Researcher: The target is a MoaD family protein from Syntrophomonadaceae: MKVLFFATLRKVTGCTETEVHGPADLEGVLRELGARYGSAFKEKVFPDGQLSRDVMVMINGHAVEHLGGSKAVVNEDDTIAIFPRLAGG

The starting nanobody, numbered sequentially along its chain, is: QVQLQESGGGSVQPGGSLTLSCAASGYTFRRLAMGWFRQAPGKENEGVAAIYFEVGLATYADSVKGRFTISRDNAKDTVYLRMNSLKPEDTAIYYCASLSWDSATKSYPAYWGQGTQVTVSS

The predicted pose of the binder on its target:
Amino acid sequence: MKVLFFATLRKVTGCTETEVHGPADLEGVLRELGARYGSAFKEKVFPDGQLSRDVMVMINGHAVEHLGGSKAVVNEDDTIAIFPRLAGG
Amino acid sequence: QVQLQESGGGSVQPGGSLTLSCAASGYTFRRLAMGWFRQAPGKENEGVAAIYFEVGLATYADSVKGRFTISRDNAKDTVYLRMNSLKPEDTAIYYCASLSWDSATKSYPAYWGQGTQVTVSS
């Protein structure tokens, strides 16, 4: 699955996009990304193993709040977007 | 192609009010959010307010909370920014932005307006 980063998250990860393979839910994706990008990413996106209220996560254009939050099912052909709740330029 | 048209900018005295509007036109697959950004002279672009359509969430920069309100007209692909209690530090070019999901390319295209000037001076 493709993961897109927006705004200040591009600076935290050093990239605009990456790929994650294997996880079946969003929690697994976020744990993999936390392992790749370290504490700055974890604090912004996934503090204490929970999805931050300061970011929006979308799976194929649907907010994960309607898909089970961190337990939202992910598929290998999905495109996930992660951005700050109020994205700056 | 999506086009964003801002209006409602102008000059006001401190404590005054303005309402900006942003009308979206043109084809897109599914619009996810619209918002307002601003850039003051010599400063970086700052997010002001955004509304996320699916969840009905409105978010604000701390500097404008309680003074600015974002809303939308569900029938017309239009969002508004009502700005009350304006201060000189609110002086900036205000840009409308829109985010969509394009299922054909599996991407999240973003679109920007041309900007509208807001000037708050005594």

Modeller: All structures and outcomes here are computed predictions, with nothing measured in the lab.

Researcher: What does R30K in the binder's CDR1 do?

Modeller: The modelled interaction gets much weaker, and the binder has no reliable placement. Arg30 lies against the target's Gly61 and His62, hydrogen bonding to His62 and the backbone of Asn60 and Gly61. Lysine keeps the charge but probably cannot replace the broad guanidinium group, which reaches several partners at once.

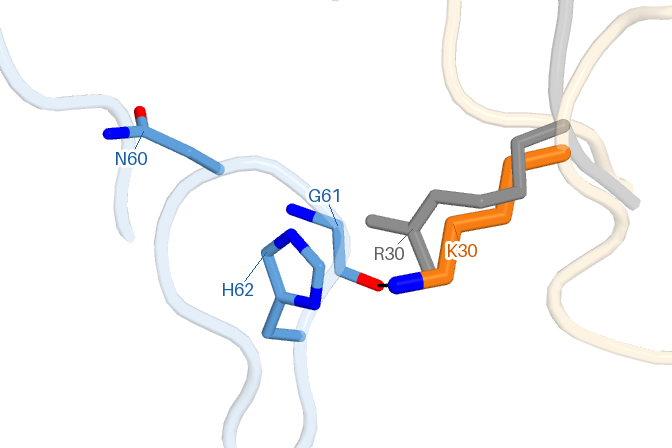
R30K beside target Asn60, Gly61 and His62, with the old side chain gray, the new one orange and target residues blue. Only one of the repeated predictions is pictured each time, with dashes for its possible hydrogen bonds; a bond that most other predictions lack is treated as absent in the text.

Researcher: How about W101Q with K106R, in CDR3?

Modeller: Together they greatly weaken the modelled interaction, leaving the pose uncertain. Trp101 covers the target's Asn60, Gly61 and Thr79 and bonds to the Asn60 backbone, while Lys106 forms a salt bridge with target Asp77. Losing the large ring could matter, as could reshaping the charged group.

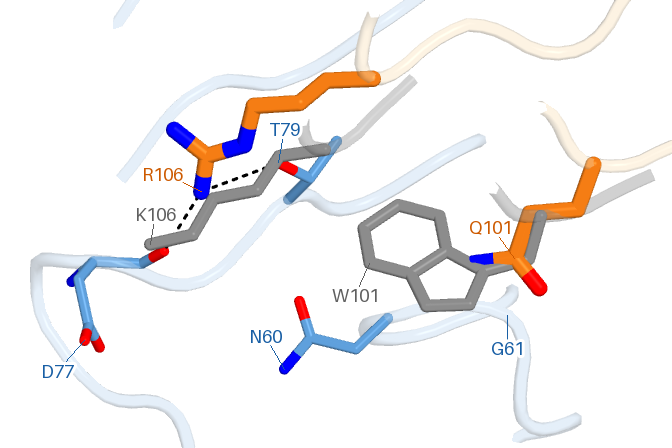
W101Q and K106R near target Asn60, Gly61, Asp77 and Thr79.

Researcher: And Y108W, also in CDR3?

Modeller: The modelled interaction becomes far weaker, with no dependable pose. Tyr108 nestles among the target's Leu4, Met58, Gly61, Thr79 and Ala81, hydrogen bonding to the backbone of Met58, Asn60, Gly61 and Thr79. Tryptophan is bulkier and has no hydroxyl, so it probably suits neither the space nor those partners.

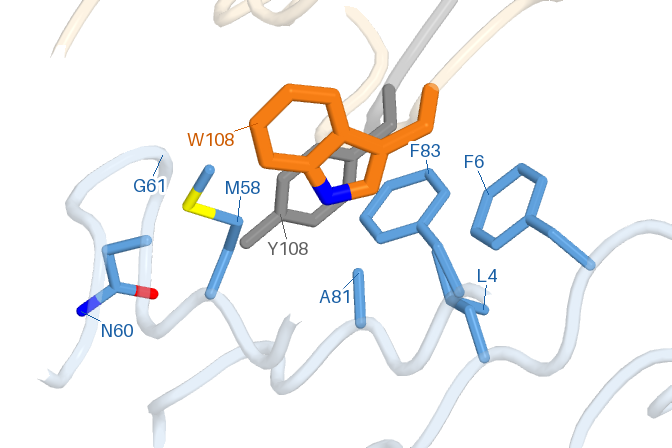
Y108W among target Leu4, Phe6, Met58, Asn60, Gly61 and Ala81.

Researcher: What about Y108R?

Modeller: This also leaves the modelled interaction much weaker and the placement unresolved. Arginine can donate hydrogen bonds, but it would put a flexible, charged group where tyrosine's ring meets largely nonpolar target side chains. Hydrogen-bonding capacity alone seems insufficient here.

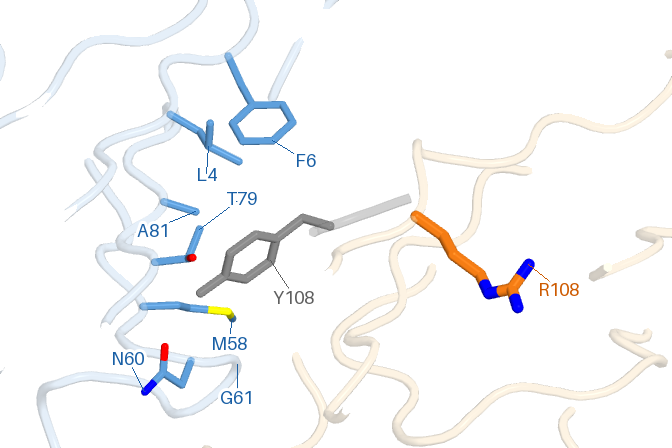
Y108R, laid onto the earlier design's pose, near target Leu4, Met58, Gly61, Thr79 and Ala81.

Researcher: What happens with Y52M and E54L in CDR2?

Modeller: The modelled interaction weakens sharply, and no trustworthy pose emerges. Tyr52 rests on the target's Met56, Phe83 and Arg85 and bonds to the Arg85 backbone. Glu54 hydrogen bonds to target His62 and the Ala63 backbone. Both replacements lack those polar groups, though their separate costs are unknown.

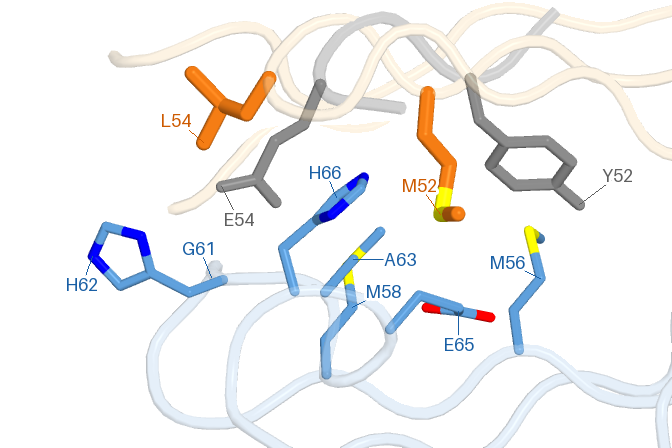
Y52M and E54L near target Met56, Met58, His62, Ala63 and His66.

Researcher: Suppose the pair is E54S and K106H.

Modeller: The modelled interaction is about unchanged, so the starting design stays. Ser54 keeps only its backbone hydrogen bond to the target's His66. His106 bonds to target Thr79 but gives up the Asp77 salt bridge, and the binder's Arg30 loses some contact with Asn60 and Gly61. Apparently the Glu54 and Lys106 side chains are dispensable in this combination.

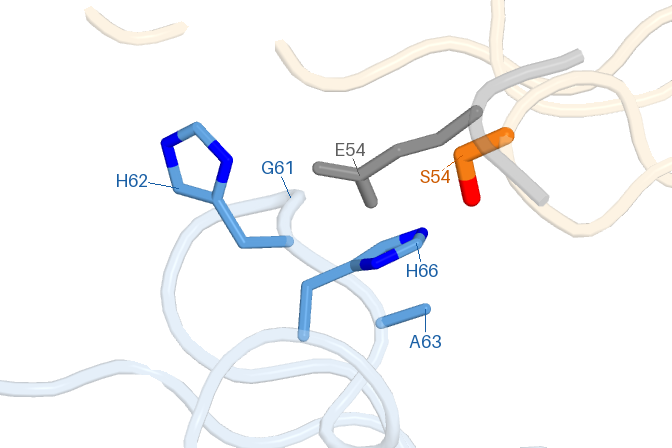
E54S beside target Gly61, His62, Ala63 and His66.

Researcher: What does R30Y give?

Modeller: A weaker modelled interaction. Tyr30 only grazes the target's Gly61 and His62, and arginine's hydrogen bonds are gone. Taken with the lysine result, this suggests the loop favors arginine's reach and arrangement of donors over charge or bulk alone.

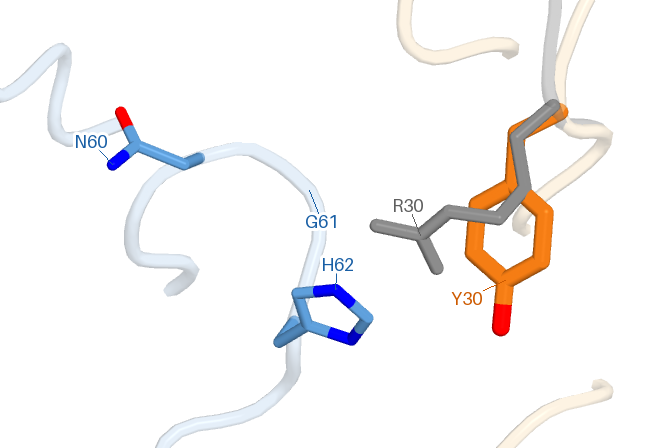
R30Y beside target Asn60, Gly61 and His62.

Researcher: Next are Y52R, E54G and T59R, all in CDR2.

Modeller: The modelled interaction is far weaker, and the binder's position becomes uncertain. Tyr52 and Thr59 both touch the target's Arg85, so arginines there might repel it. Glycine also removes Glu54's side-chain contacts and may loosen the loop. Any of these could contribute.

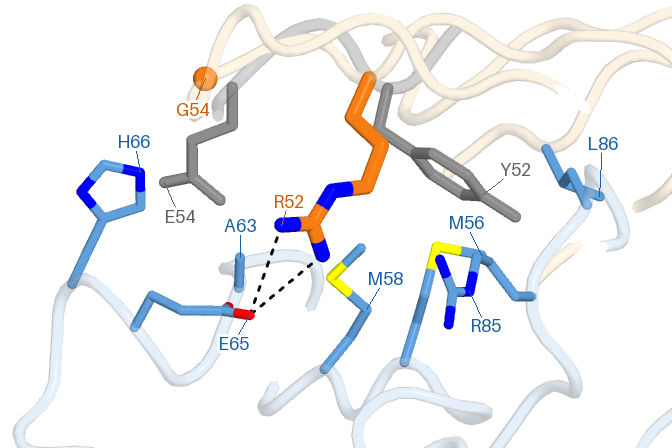
Y52R and E54G near target Met56, Met58, Glu65, His66 and Arg85.

Researcher: And Y52V, L99T and Y108L together?

Modeller: They weaken the modelled interaction. Val52 reaches only the target's Met56, and Thr99 in CDR3 loses leucine's contact with Phe83. Leu108 touches target Phe6 and Ala81 but makes none of tyrosine's hydrogen bonds. The smaller side chains seem to cover this surface less fully.

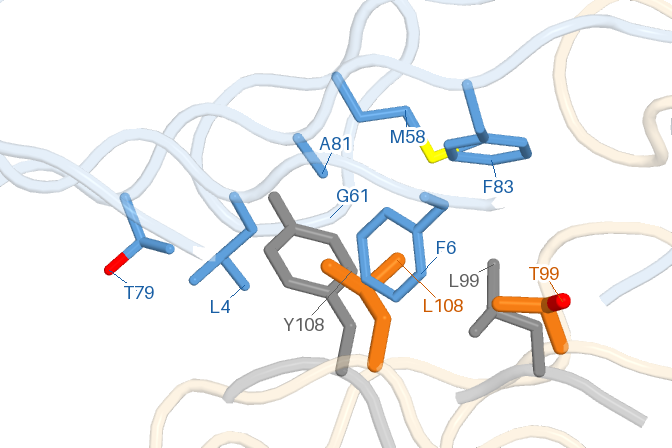
Y108L and L99T near target Phe6, Met58, Thr79, Ala81 and Phe83.

Researcher: What about A110Y in CDR3?

Modeller: The modelled interaction gets stronger, making this the best design so far. Ala110 has no consistent contact with the target, whereas Tyr110 reaches Gly89 at its C-terminus. Glycine leaves its backbone exposed, and a flat ring can lie against it, which probably extends the interface.

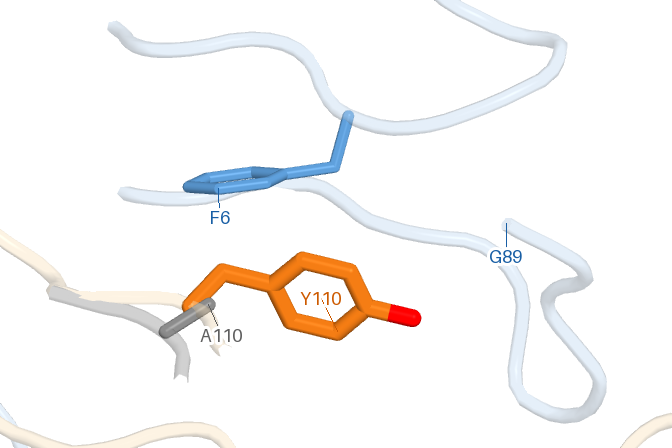
A110Y near target Phe6 and Gly89.

Researcher: On that design, what do L99I, S107T and P109Y do?

Modeller: They make the modelled interaction much weaker, with no credible pose, so the design with only A110Y stays. Leu99 now sits against the target's Phe6 and Phe83, while Ser107 and Pro109 make no lasting contact. A change in CDR3 shape is possible, but the contacts do not explain the loss.

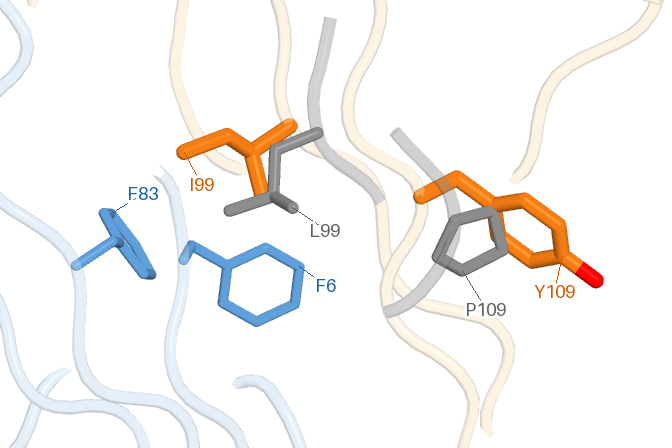
L99I and P109Y with target Phe6 and Phe83.

Researcher: How does L99I fare with T59I?

Modeller: This pair strengthens the modelled interaction, and both mutations join the best design so far. Ile59 keeps threonine's contact with the target's Arg85 and adds Leu86, a natural partner for a nonpolar side chain. Ile99 retains Phe6 and Phe83, and the binder's Tyr52 gains target Met58. The new contacts suggest better hydrophobic packing, though neither mutation is isolated.

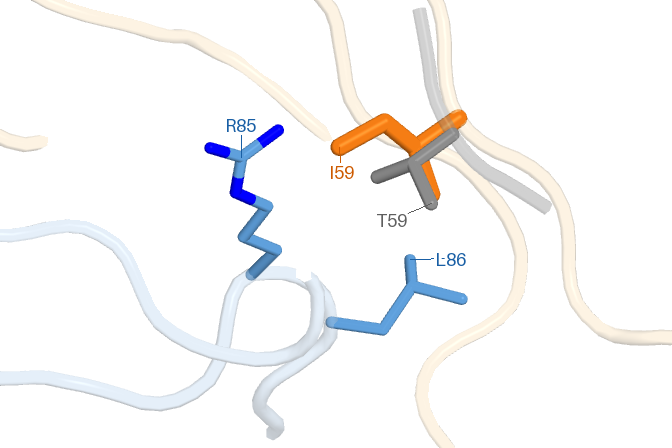
T59I beside target Arg85 and Leu86.

Researcher: Then S100V, S107T and P109Y in CDR3?

Modeller: The modelled interaction grows stronger, and all three carry forward. Val100 and Tyr109 make no sustained target contact, and Thr107 just brushes the target's Leu4 and Thr79. The binder's Tyr110 gains Phe6 while Tyr108 loses Leu4, so the loop may settle differently. S107T and P109Y also belonged to a much weaker variant, which suggests their effect depends on the surrounding sequence.

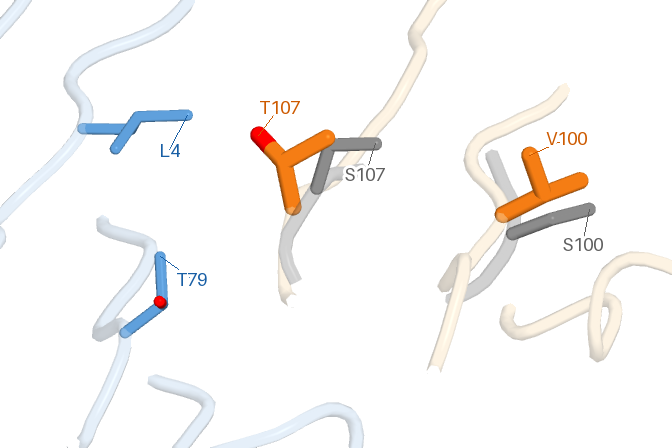
S107T and S100V with target Leu4 and Thr79.

Researcher: What comes of V55S and I59Q in CDR2?

Modeller: A much weaker modelled interaction. Ser55 scarcely reaches the target's His66, against which valine rests, and Gln59 keeps Arg85 but loses Leu86. The binder's Ala50 picks up Leu86, but its framework Phe37 loses target Gly88 and Gly89. Making both positions polar probably sacrifices useful packing.

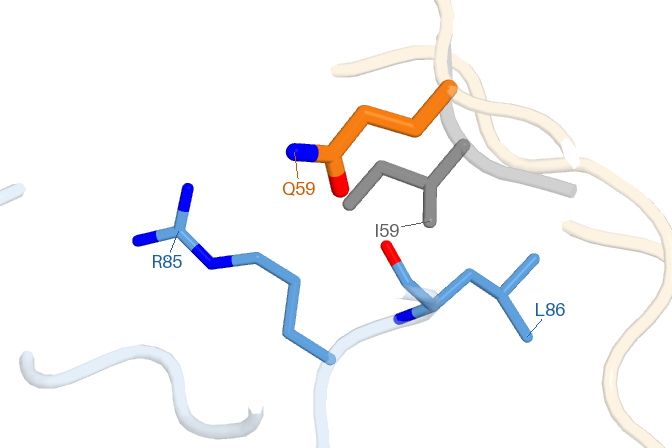
I59Q beside target Arg85 and Leu86.

Researcher: And L57Y in CDR2 with W101K in CDR3?

Modeller: The modelled interaction drops steeply, and the pose is no longer reliable. Leu57 only skims the target's Arg85, whereas Trp101 covers Asn60, Gly61 and Thr79. Lysine offers no comparable flat surface, making it the likelier cause, though tyrosine's bulk could also interfere.

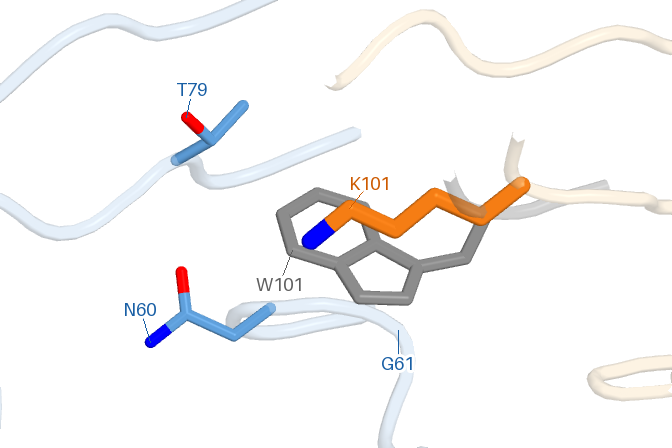
W101K near target Asn60, Gly61 and Thr79.

Researcher: What about Y52H, E54N and Y108S?

Modeller: Again the modelled interaction is far weaker, without a settled pose. Serine is too short to fill Tyr108's site or, presumably, to reach its backbone partners. Histidine shortens the ring spanning the target's Met56, Met58 and Phe83, and asparagine has less reach than Glu54. The effects cannot be separated.

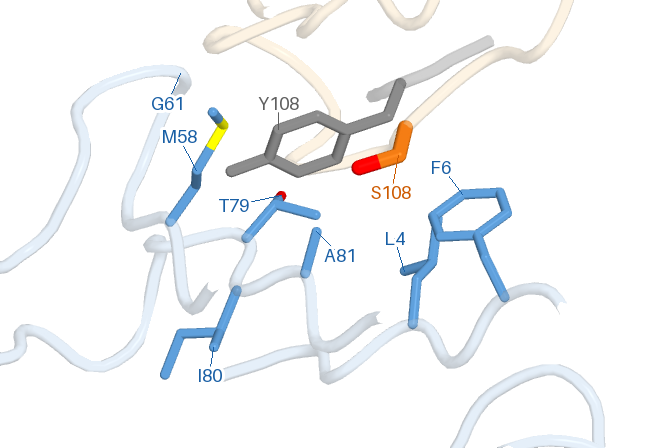
Y108S, laid onto the earlier design's pose, near target Phe6, Met58, Gly61, Thr79 and Ala81.

Researcher: How do K106R and T107N compare?

Modeller: The modelled interaction weakens greatly. Arg106 keeps the hydrogen bonds to the target's Asp77 backbone and Thr79 but loses the salt bridge, and Asn107 only glances off target Lys2 and Leu4. The histidine variant lost that bridge at no overall cost, so the contacts do not fully account for this result.

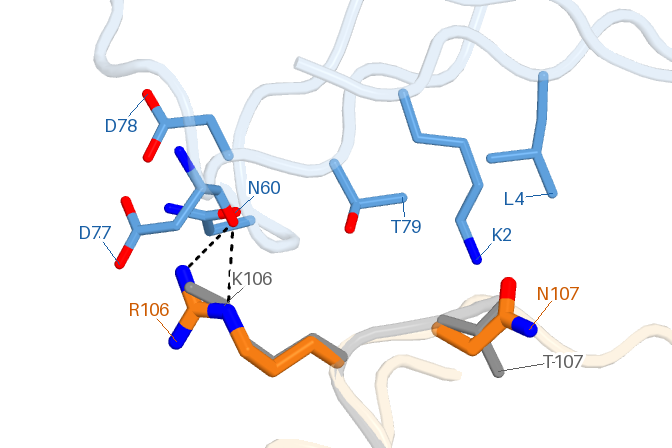
K106R and T107N near target Lys2, Leu4, Asp77 and Thr79.

Researcher: And Y52F with Y110L?

Modeller: With these, the modelled interaction is much weaker. Phe52 still meets the target's Met56, Phe83 and Arg85, but loses Met58 and, lacking a hydroxyl, the bond to the Arg85 backbone. Leu110 gives up tyrosine's contacts with target Phe6 and Gly88, including a backbone hydrogen bond. Either loss could matter.

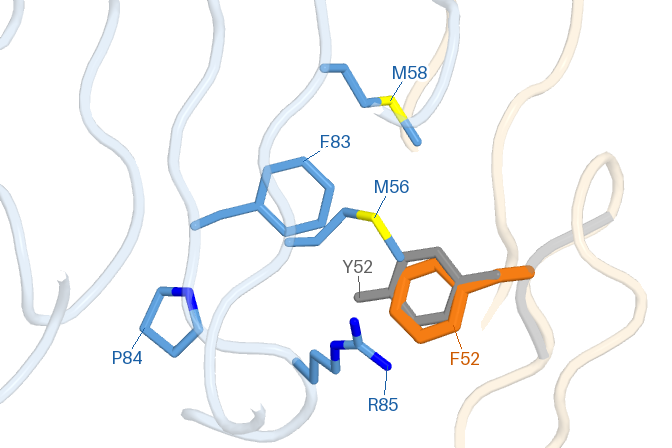
Y52F near target Met56, Met58, Phe83 and Arg85.

Researcher: Which design is best overall?

Modeller: The one carrying T59I, L99I, S100V, S107T, P109Y and A110Y. Its modelled interaction is much stronger than the starting design's, and its interface is predicted with confidence: QVQLQESGGGSVQPGGSLTLSCAASGYTFRRLAMGWFRQAPGKENEGVAAIYFEVGLAIYADSVKGRFTISRDNAKDTVYLRMNSLKPEDTAIYYCASIVWDSATKTYYYYWGQGTQVTVSS

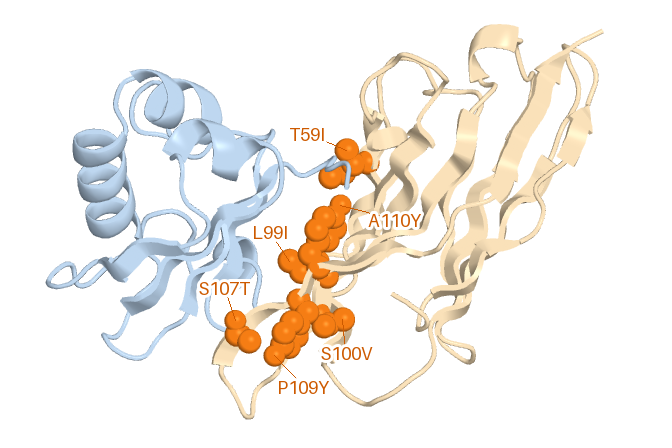
The final complex, with the target pale blue, the binder pale orange and side chains that differ from the start as orange spheres.

Researcher: What does this target want from a binder?

Modeller: The predictions favor side chains that cover its nonpolar strands while hydrogen bonding to its exposed backbone. The clearest cases are binder Tyr108, between target Phe6, Met58, Thr79 and Ala81, and Arg30, against the Gly61 loop. Single replacements at either position weaken the modelled interaction. Tyr110 extends the interface to the target's glycine tail, which framework Phe37 and Trp112 also touch.

Evidence from combined mutations favors Tyr52 over the target's Met56, Phe83 and Arg85, and Trp101 over Asn60 and Gly61. It also favors aliphatic side chains at binder positions 55, 59 and 99, facing target His66, Leu86 and the Phe6 and Phe83 rings respectively. Glu54 and Lys106 supply polar contacts, but tolerate serine and histidine together.

The predictions argue against shrinking the contacting aromatic residues, making the aliphatic ones polar, or placing positive charge near target Arg85. They also warn against assuming that similar residues are interchangeable: lysine for Arg30 and tryptophan for Tyr108 are each predicted to be costly.